A tryptophan on a strand is the most distinctive residue of this site, which spans a helix and neighboring strands of UPF0102 protein B0D78_09550 from Pyramidobacter. The sequence shown may be one domain of that protein.

Target sequence: MGRLLKPARPAKDTESGILTQAERAFFLAKQRAAVGRWAEELAAAFLQARGLKILERNVRERFSELDLIALEGNVLVFVEVRCRRKNPVMSAQDSIGPLKWKRLVRGAELYTLRRRWRGEWRMDLVSVDVDHERWHLRWLRYLEMEGADDRGC

The starting design is a 64-residue minibinder: MPKLSSETERRLLEILADLIEVFGEIFGGNAEDEEKVRRAARAALEQFLSDEDEITFDRSDLSE

Computed backbone of the complex, before any changes:
């Protein structure tokens, strides 16, 4: 497939464009999946435009899936890609729970061992937040989950 | 910073245009004409070529 799955438009000649609840739920689920794949392609293109070399995508490790693995100079960069509705209370970094964070770090460590990577590596986040007026892509380098976050809250 | 090839730039514009169209459908926006979508995709591409760590597309960019 050379292009992201484009959501089908509801038939405009249906009865005033009104959708049943089931049809609406199905349509939204398909669009979320398409937007997620587009978020990964957009993140990859964004990083490439900034000189990173994309090495692999959607790599399955034993207990995790690594979204993008890139190289910035001699530093191996594991990039998590998040696409979500904008949340005024929670930042994109905070939306990664401690359990998922530990799985991502473990996955990155296993990857470096299996590829015999001996250089520096780090975790980054690319988030795509959307609302009805805009979309907003952010790249957070050196993603960290430490400090006040680890108080069992 | 490496320049984007013409093929890479065209691919990015297609992705950005598709994303803009999906926003219209997901969030109940009006159908946009092709020129407005192309103009918005070009504006987003310019942010890709910047050194900024953020890119913002605003639907108001489709007006005028």
């Amino acid at each position: 497939m050379g292009r992201l799955l484009k959501p089908a438009r509801p038939a405009k000649d249906t009865e005033s464009g009104i959708l049943t609840q089931a049809e609406r739920a199905f349509f939204l689920a398909k669009q979320r999946a398409a937007v997620g794949r587009w978020a990964e392609e957009l993140a990859a293109a964004f990083l490439q435009a900034r000189g990173l070399k994309i090495l692999e995508r959607n790599v399955r490790e034993r207990f995790s899936e690594l979204d993008l693995i890139a190289l910035e100079g001699n530093v191996l960069v594991f990039v998590e890609v998040r696409c979500r509705r904008k949340n005024p209370v929670m930042s994109a970094q905070d939306s990664i729970g401690p359990l998922k964070w530990k799985r991502l770090v473990r996955g990155a460590e296993l990857y470096t061992l299996r590829r015999r990577w001996r250089g520096e590596w780090r975790m980054d986040l690319v988030s795509v937040d959307v609302d009805h007026e805009r979309w907003h892509l952010r790249w957070l380098r050196y993603l960290e989950m430490e400090g006040a976050d680890d108080r069992g809250c | 910073m490496p320049k984007l090839s013409s093929e890479t730039e065209r691919r990015l514009l297609e992705i950005l245009a598709d994303l803009i169209e999906v926003f219209g459908e997901i969030f109940g926006g009006n159908a946009e004409d092709e020129e407005k979508v192309r103009r918005a995709a070009r504006a987003a591409l310019e942010q890709f070529l910047s050194d900024e760590d953020e890119i913002t597309f605003d639907r108001s960019d489709l007006s005028e």

Every structure here is computed, and every statement about binding is inferred from those models without measurement. Each trial makes replacements in the reference, the best binder so far, and is compared with it.

## Trial 1: position 48

What does p.Phe48Glu do in the binder's second helix?

Result: The variant is predicted to bind much more weakly. Binder Phe48 rests against target Leu42, Ala45 and Phe46, and its backbone hydrogen-bonds to target Arg50. With glutamate, the complex cannot be modelled reliably. This greasy patch probably offers a charged side chain little to replace the water it would shed.

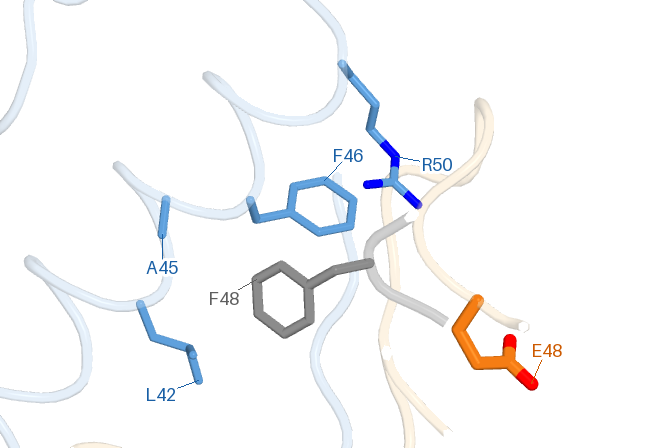
The p.Phe48Glu variant is laid onto the earlier pose, with the old side chain gray, the new one orange, and target Leu42, Ala45, Phe46 and Arg50 blue. Only one of the repeated predictions is pictured each time, with dashes for its possible hydrogen bonds; some don't hold up in repeat predictions, and the text doesn't count them.

## Trial 2: positions 25 and 55

How does p.Glu25Met + p.Ile55Asn fare?

Result: The pair is expected to hurt greatly. In the first helix, binder Glu25 forms a salt bridge with target Arg9. On the binder's strand, Ile55 touches target Phe46 and Trp135 and pairs its backbone with target Leu137. The variant's placement is uncertain, and either the lost charge or a polar amide among aromatic rings could be responsible.

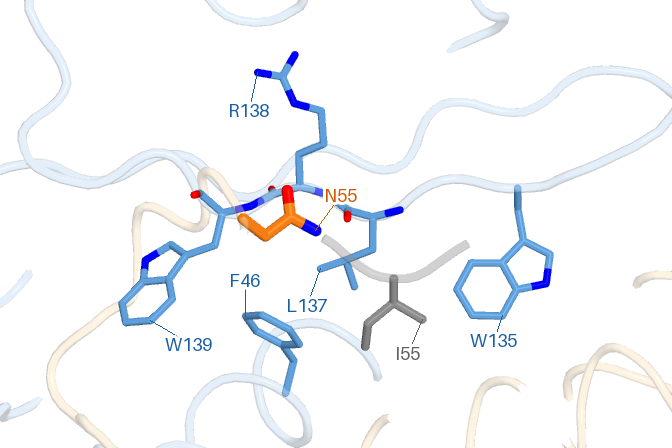
The p.Ile55Asn replacement is laid onto the earlier pose, beside target Phe46, Trp135, Leu137, Arg138 and Trp139.

## Trial 3: positions 25 and 55

What follows from p.Glu25Tyr + p.Ile55Arg?

Result: Predicted binding is far weaker, and no dependable arrangement emerges. Tyrosine cannot reproduce the salt bridge to target Arg9, while arginine brings a long, charged chain to a hydrophobic spot. Both positions change together again, so their effects remain inseparable.

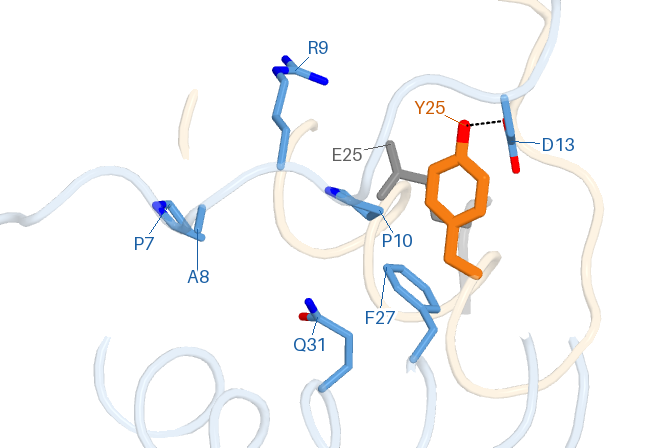
The p.Glu25Tyr replacement is shown with target Pro7, Ala8, Arg9, Pro10, Asp13, Phe27 and Gln31.

## Trial 4: position 44

What is the effect of p.Ala44His in the second helix?

Result: It is predicted to impair binding. Binder Ala44 only grazes target Trp135, and the histidine variant has no trustworthy docking. A larger, polar ring may crowd the tryptophan or the binder's own core, though so light a contact does not settle the cause.

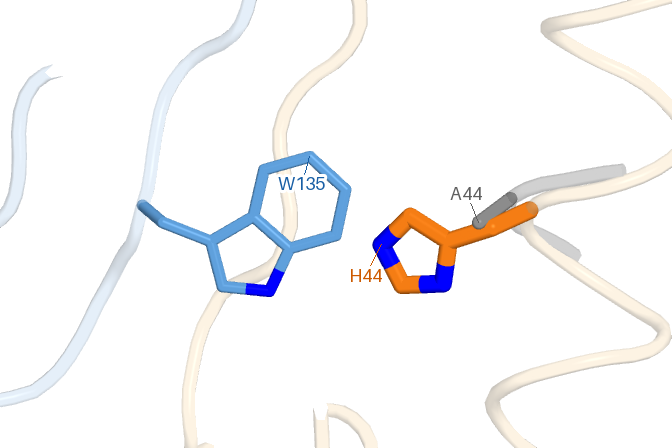
The p.Ala44His replacement is shown beside target Trp135.

## Trial 5: position 54

How does p.Glu54Lys on the binder's strand compare?

Result: This replacement is expected to hurt badly. Binder Glu54 lies against target His136 and Arg138, with a hydrogen bond to the histidine and a salt bridge to the arginine. The lysine variant cannot be placed with confidence, plausibly because charge reversal turns attraction into repulsion.

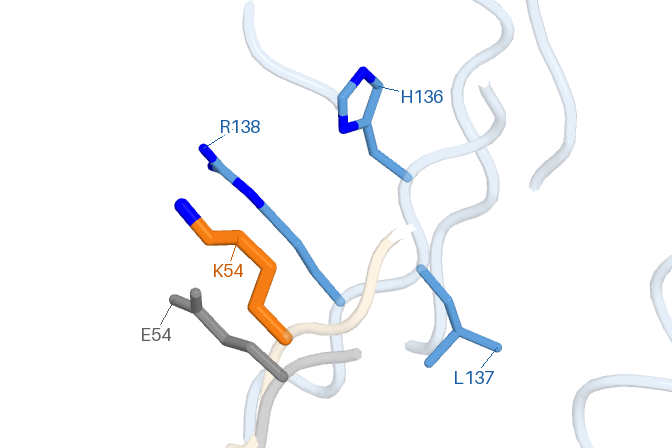
The p.Glu54Lys replacement is shown with target His136, Leu137 and Arg138.

## Trial 6: position 54

And what of p.Glu54Arg?

Result: The design is predicted to bind far more weakly, again without a reliable complex. Arginine offers more hydrogen-bond donors than lysine, but it still presents a positive charge to target Arg138.

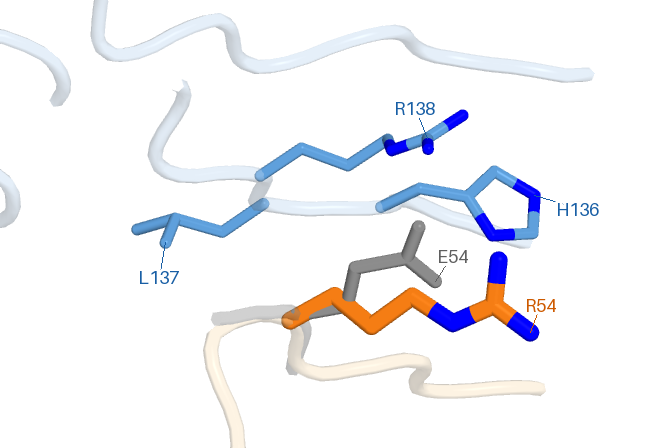
Target His136, Leu137 and Arg138 accompany the p.Glu54Arg replacement.

## Trial 7: position 54

Where does p.Glu54Thr leave the design?

Result: It is expected to hurt, though less than lysine or arginine. Threonine suits strands, but it is short and cannot form a salt bridge with target Arg138. Although the variant's contacts are unresolved, the series suggests that losing the acid is costly and reversing its charge costs more.

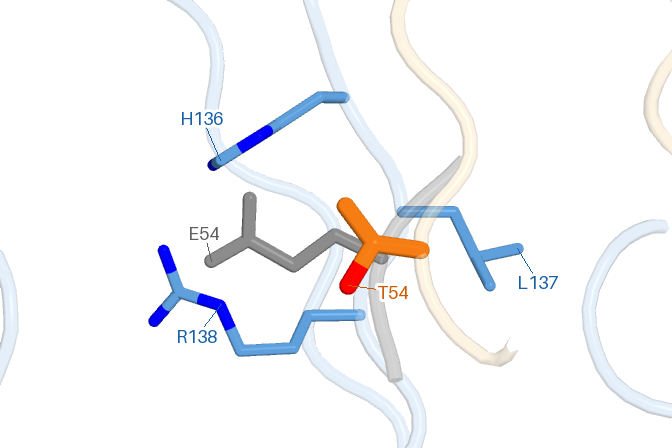
The p.Glu54Thr replacement appears beside target His136, Leu137 and Arg138.

## Trial 8: positions 15, 52 and 54

What happens with p.Ile15Leu + p.Glu52Lys + p.Glu54Asp?

Result: The combination is predicted to impair binding. In the reference, binder Ile15 in the first helix touches target Leu42, and the backbone of binder Glu52, in a loop, hydrogen-bonds to target Arg50. The new complex is uncertain. Leucine changes the helix's surface, lysine puts a positive charge near that arginine, and aspartate may fall short of target His136 and Arg138. Any of these could matter.

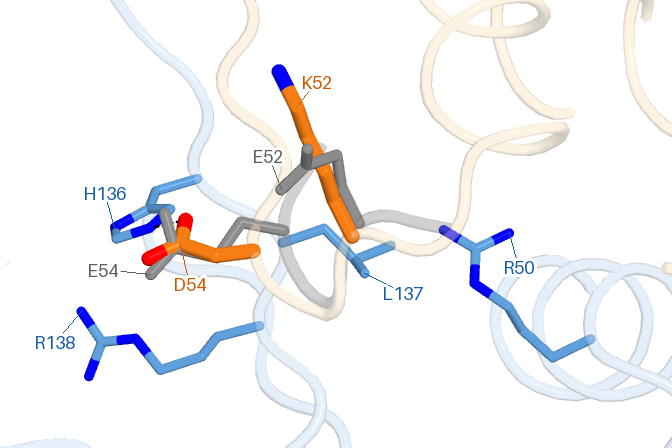
The p.Glu54Asp and p.Glu52Lys replacements are shown with target Arg50, His136, Leu137 and Arg138.

## Trial 9: positions 19 and 57

How does p.Leu19Phe + p.Phe57Met turn out?

Result: Weaker binding is predicted. From the first helix, binder Leu19 contacts target Trp38 and Trp135. From the strand, binder Phe57 meets the same Trp135 through packing and backbone hydrogen bonding. The variant gives no dependable model. Both replacements stay hydrophobic, so shape around the tryptophans may matter at one or both positions.

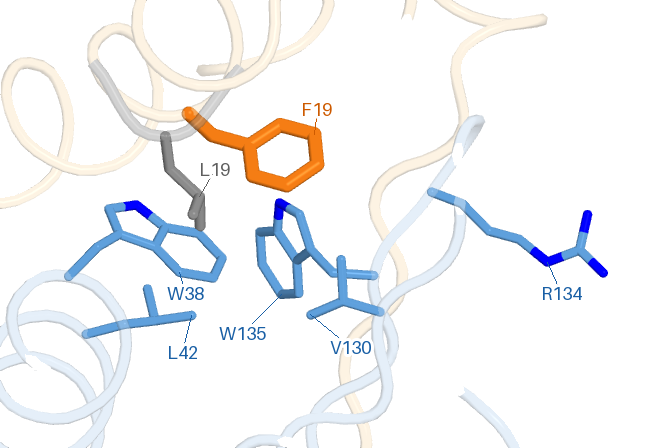
The p.Leu19Phe replacement is shown among target Trp38, Leu42, Val130, Arg134 and Trp135.

## Trial 10: position 55

What does p.Ile55Val do?

Result: The variant is predicted to bind much more tightly and becomes the reference. Binder Val55 keeps the backbone pairing with target Leu137 and now nestles against that residue, whereas isoleucine leaned on target Phe46 and Trp135.

The first helix adjusts too. Binder Leu12 gains contact with target Gln48 and Ala49, and binder Leu19 gains a backbone hydrogen bond to target Trp38. Losses include the salt bridge from binder Arg11 to target Glu41. Valine is still hydrophobic and strand-favoring, and having one carbon fewer may let the binder seat better.

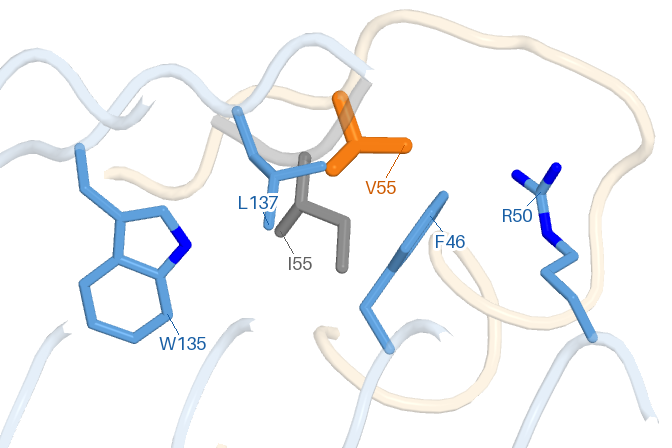
The p.Ile55Val replacement is shown with target Phe46, Arg50, Trp135 and Leu137.

## Trial 11: positions 48, 51 and 55

What comes of p.Phe48Trp + p.Asp51Glu + p.Val55Leu?

Result: Together they are expected to hurt. Binder Trp48 keeps phenylalanine's contacts with target Leu42, Ala45, Phe46, Ala49 and Arg50, and loop position 51 still only brushes that arginine. Binder Leu55 retains the backbone pairing but shifts its side-chain contact from target Leu137 to Phe46. Binder Ser50 loses its backbone hydrogen bond to target Arg50. Extra bulk at 48 or 55 is a plausible cause, but neither is isolated.

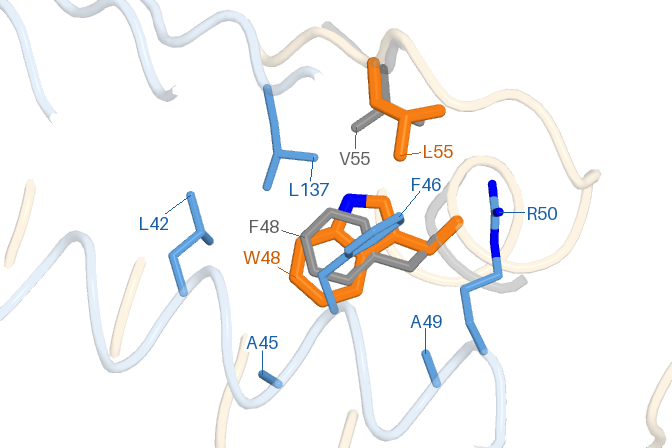
The p.Phe48Trp and p.Val55Leu replacements are shown with target Leu42, Ala45, Phe46, Ala49, Arg50 and Leu137.

## Trial 12: positions 29, 53 and 56

How does p.Gly29Ala + p.Asp53Gly + p.Thr56Ser compare?

Result: This set is predicted to improve binding, and all three replacements are carried forward. Loop position 29 has no lasting target contact before or after. Binder Gly53 gives up aspartate's salt bridges to target Arg50 and Arg141 but keeps the backbone pairing with target Trp139. Binder Ser56 settles against target His136, which threonine only skimmed.

Elsewhere, binder Arg11 gains a hydrogen bond to target Gln48, and binder Phe27 trades target Val130 for Gln31. Glycine may ease the loop's entry into the strand, but no single replacement can take the credit.

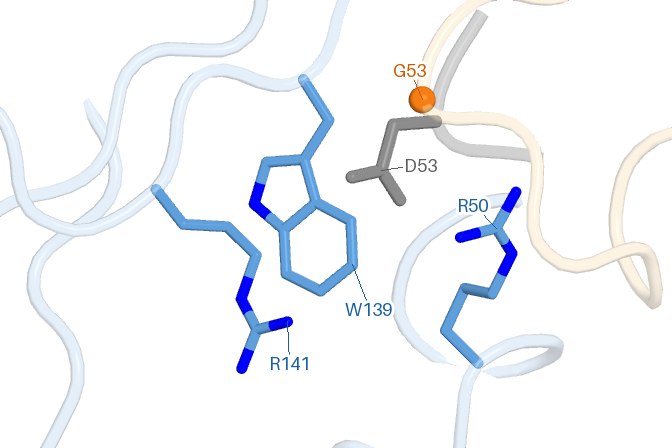
The p.Asp53Gly replacement is shown with target Arg50, Trp139 and Arg141.

## Trial 13: positions 48 and 49

What is the effect of p.Phe48Met + p.Leu49Arg in the second helix?

Result: The pair is expected to help, and the reference now includes both. Binder Met48 loses contact with target Leu42 and Ala45 but stays against Phe46 and Ala49 and keeps the backbone bond to Arg50. Binder Arg49 preserves leucine's contact with target Ala49 and adds a hydrogen bond to its backbone. Binder Ser56 now hydrogen-bonds to target His136.

Arginine may cap an exposed carbonyl at the end of the target helix, while flexible methionine keeps the patch hydrophobic. Their separate contributions are unknown.

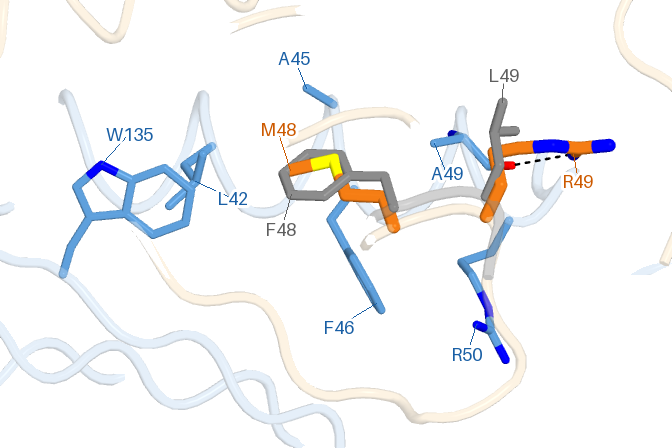
The p.Phe48Met and p.Leu49Arg replacements are shown with target Leu42, Ala45, Phe46, Ala49, Arg50 and Trp135.

## Trial 14: position 4

What does p.Leu4Met do in the binder's opening loop?

Result: Predicted binding is essentially unchanged, so leucine stays. Binder Leu4 skims target Gln48 and Ala49, and methionine skims only Ala49. Binder Pro2 also loses contact with target Gly51. This peripheral spot seems indifferent to an exchange of similar hydrophobic side chains.

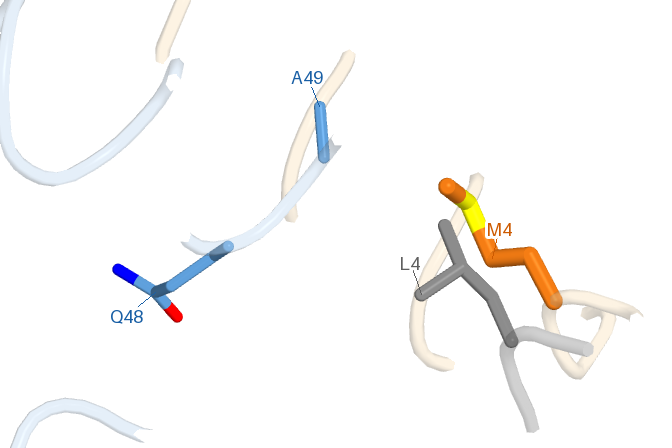
The p.Leu4Met replacement is shown near target Gln48 and Ala49.

## Trial 15: position 59

How does p.Arg59Pro fare in the short helix after the binder's strand?

Result: It is predicted to impair binding. Binder Arg59 lies against target Glu133 and shares a backbone hydrogen bond with it. Proline touches target Glu133 and Arg134, but that bond disappears, as does contact between binder Ile26 and target Trp38. Proline has no backbone amide hydrogen to donate, which probably loosens this end of the strand pairing.

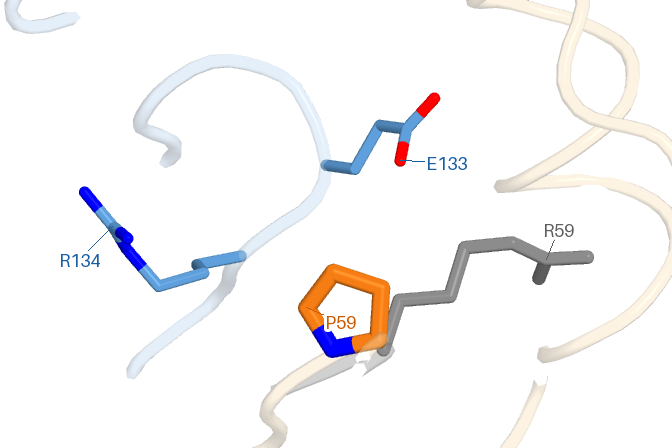
The p.Arg59Pro replacement is shown with target Glu133 and Arg134.

## Trial 16: positions 12, 16 and 19

What follows from p.Leu12Thr + p.Leu16Met + p.Leu19Lys in the first helix?

Result: The variant is predicted to bind far more weakly. Binder Leu12 covers target Ala45, Gln48 and Ala49, binder Leu16 lightly meets target Leu42 and Ala45, and binder Leu19 sits against target Trp38, Glu41 and Leu42. The variant has no credible placement. Threonine and lysine likely spoil this hydrophobic face despite the nearby glutamate, though the effects cannot be separated.

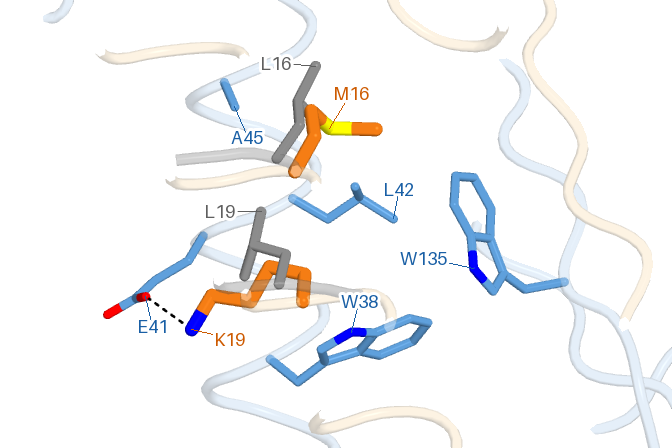
The p.Leu19Lys and p.Leu16Met replacements are shown with target Trp38, Glu41, Leu42, Ala45 and Trp135.

## What the predictions favor

The best design overall comes from trial 13 and carries p.Gly29Ala + p.Phe48Met + p.Leu49Arg + p.Asp53Gly + p.Ile55Val + p.Thr56Ser. It is predicted to bind much more tightly than the start, and its interface is modelled with confidence.

Final sequence: MPKLSSETERRLLEILADLIEVFGEIFGANAEDEEKVRRAARAALEQMRSDEGEVSFDRSDLSE

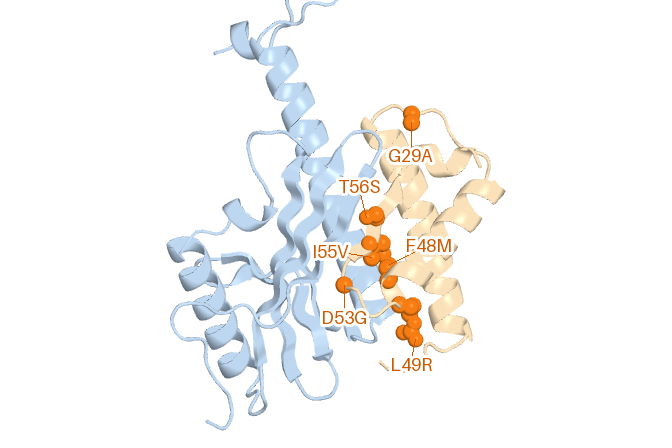
The whole final complex shows the target in pale blue, the binder in pale orange, and side chains that differ from the start as orange spheres.

The predictions favor a binder that pairs a strand with the target's, through backbone bonds from binder positions 53, 55, 57 and 59 to target Trp139, Leu137, Trp135 and Glu133. The clearest single gain is the small, branched valine at binder position 55, which in the final model touches target Phe46, Trp135 and Leu137. Glutamate is preferred at binder position 54, facing target His136 and Arg138, although its salt bridge is absent from that model.

A hydrophobic helix face completes the interface. Binder Leu12, Leu19, Val22, Phe23, Ile26 and Phe27 run along the target helix around Trp38, with binder Phe23 and Phe57 meeting target Trp135. Near target Phe46 and Ala49, the models favor a hydrophobic side chain at binder position 48, with methionine working alongside arginine at 49.

In the binder, the predictions argue against an acid at 48, a positive charge or threonine at 54, histidine at 44 and proline at 59. Polar or charged side chains at 12, 19 and 55 also look risky, though they were tried only in combinations.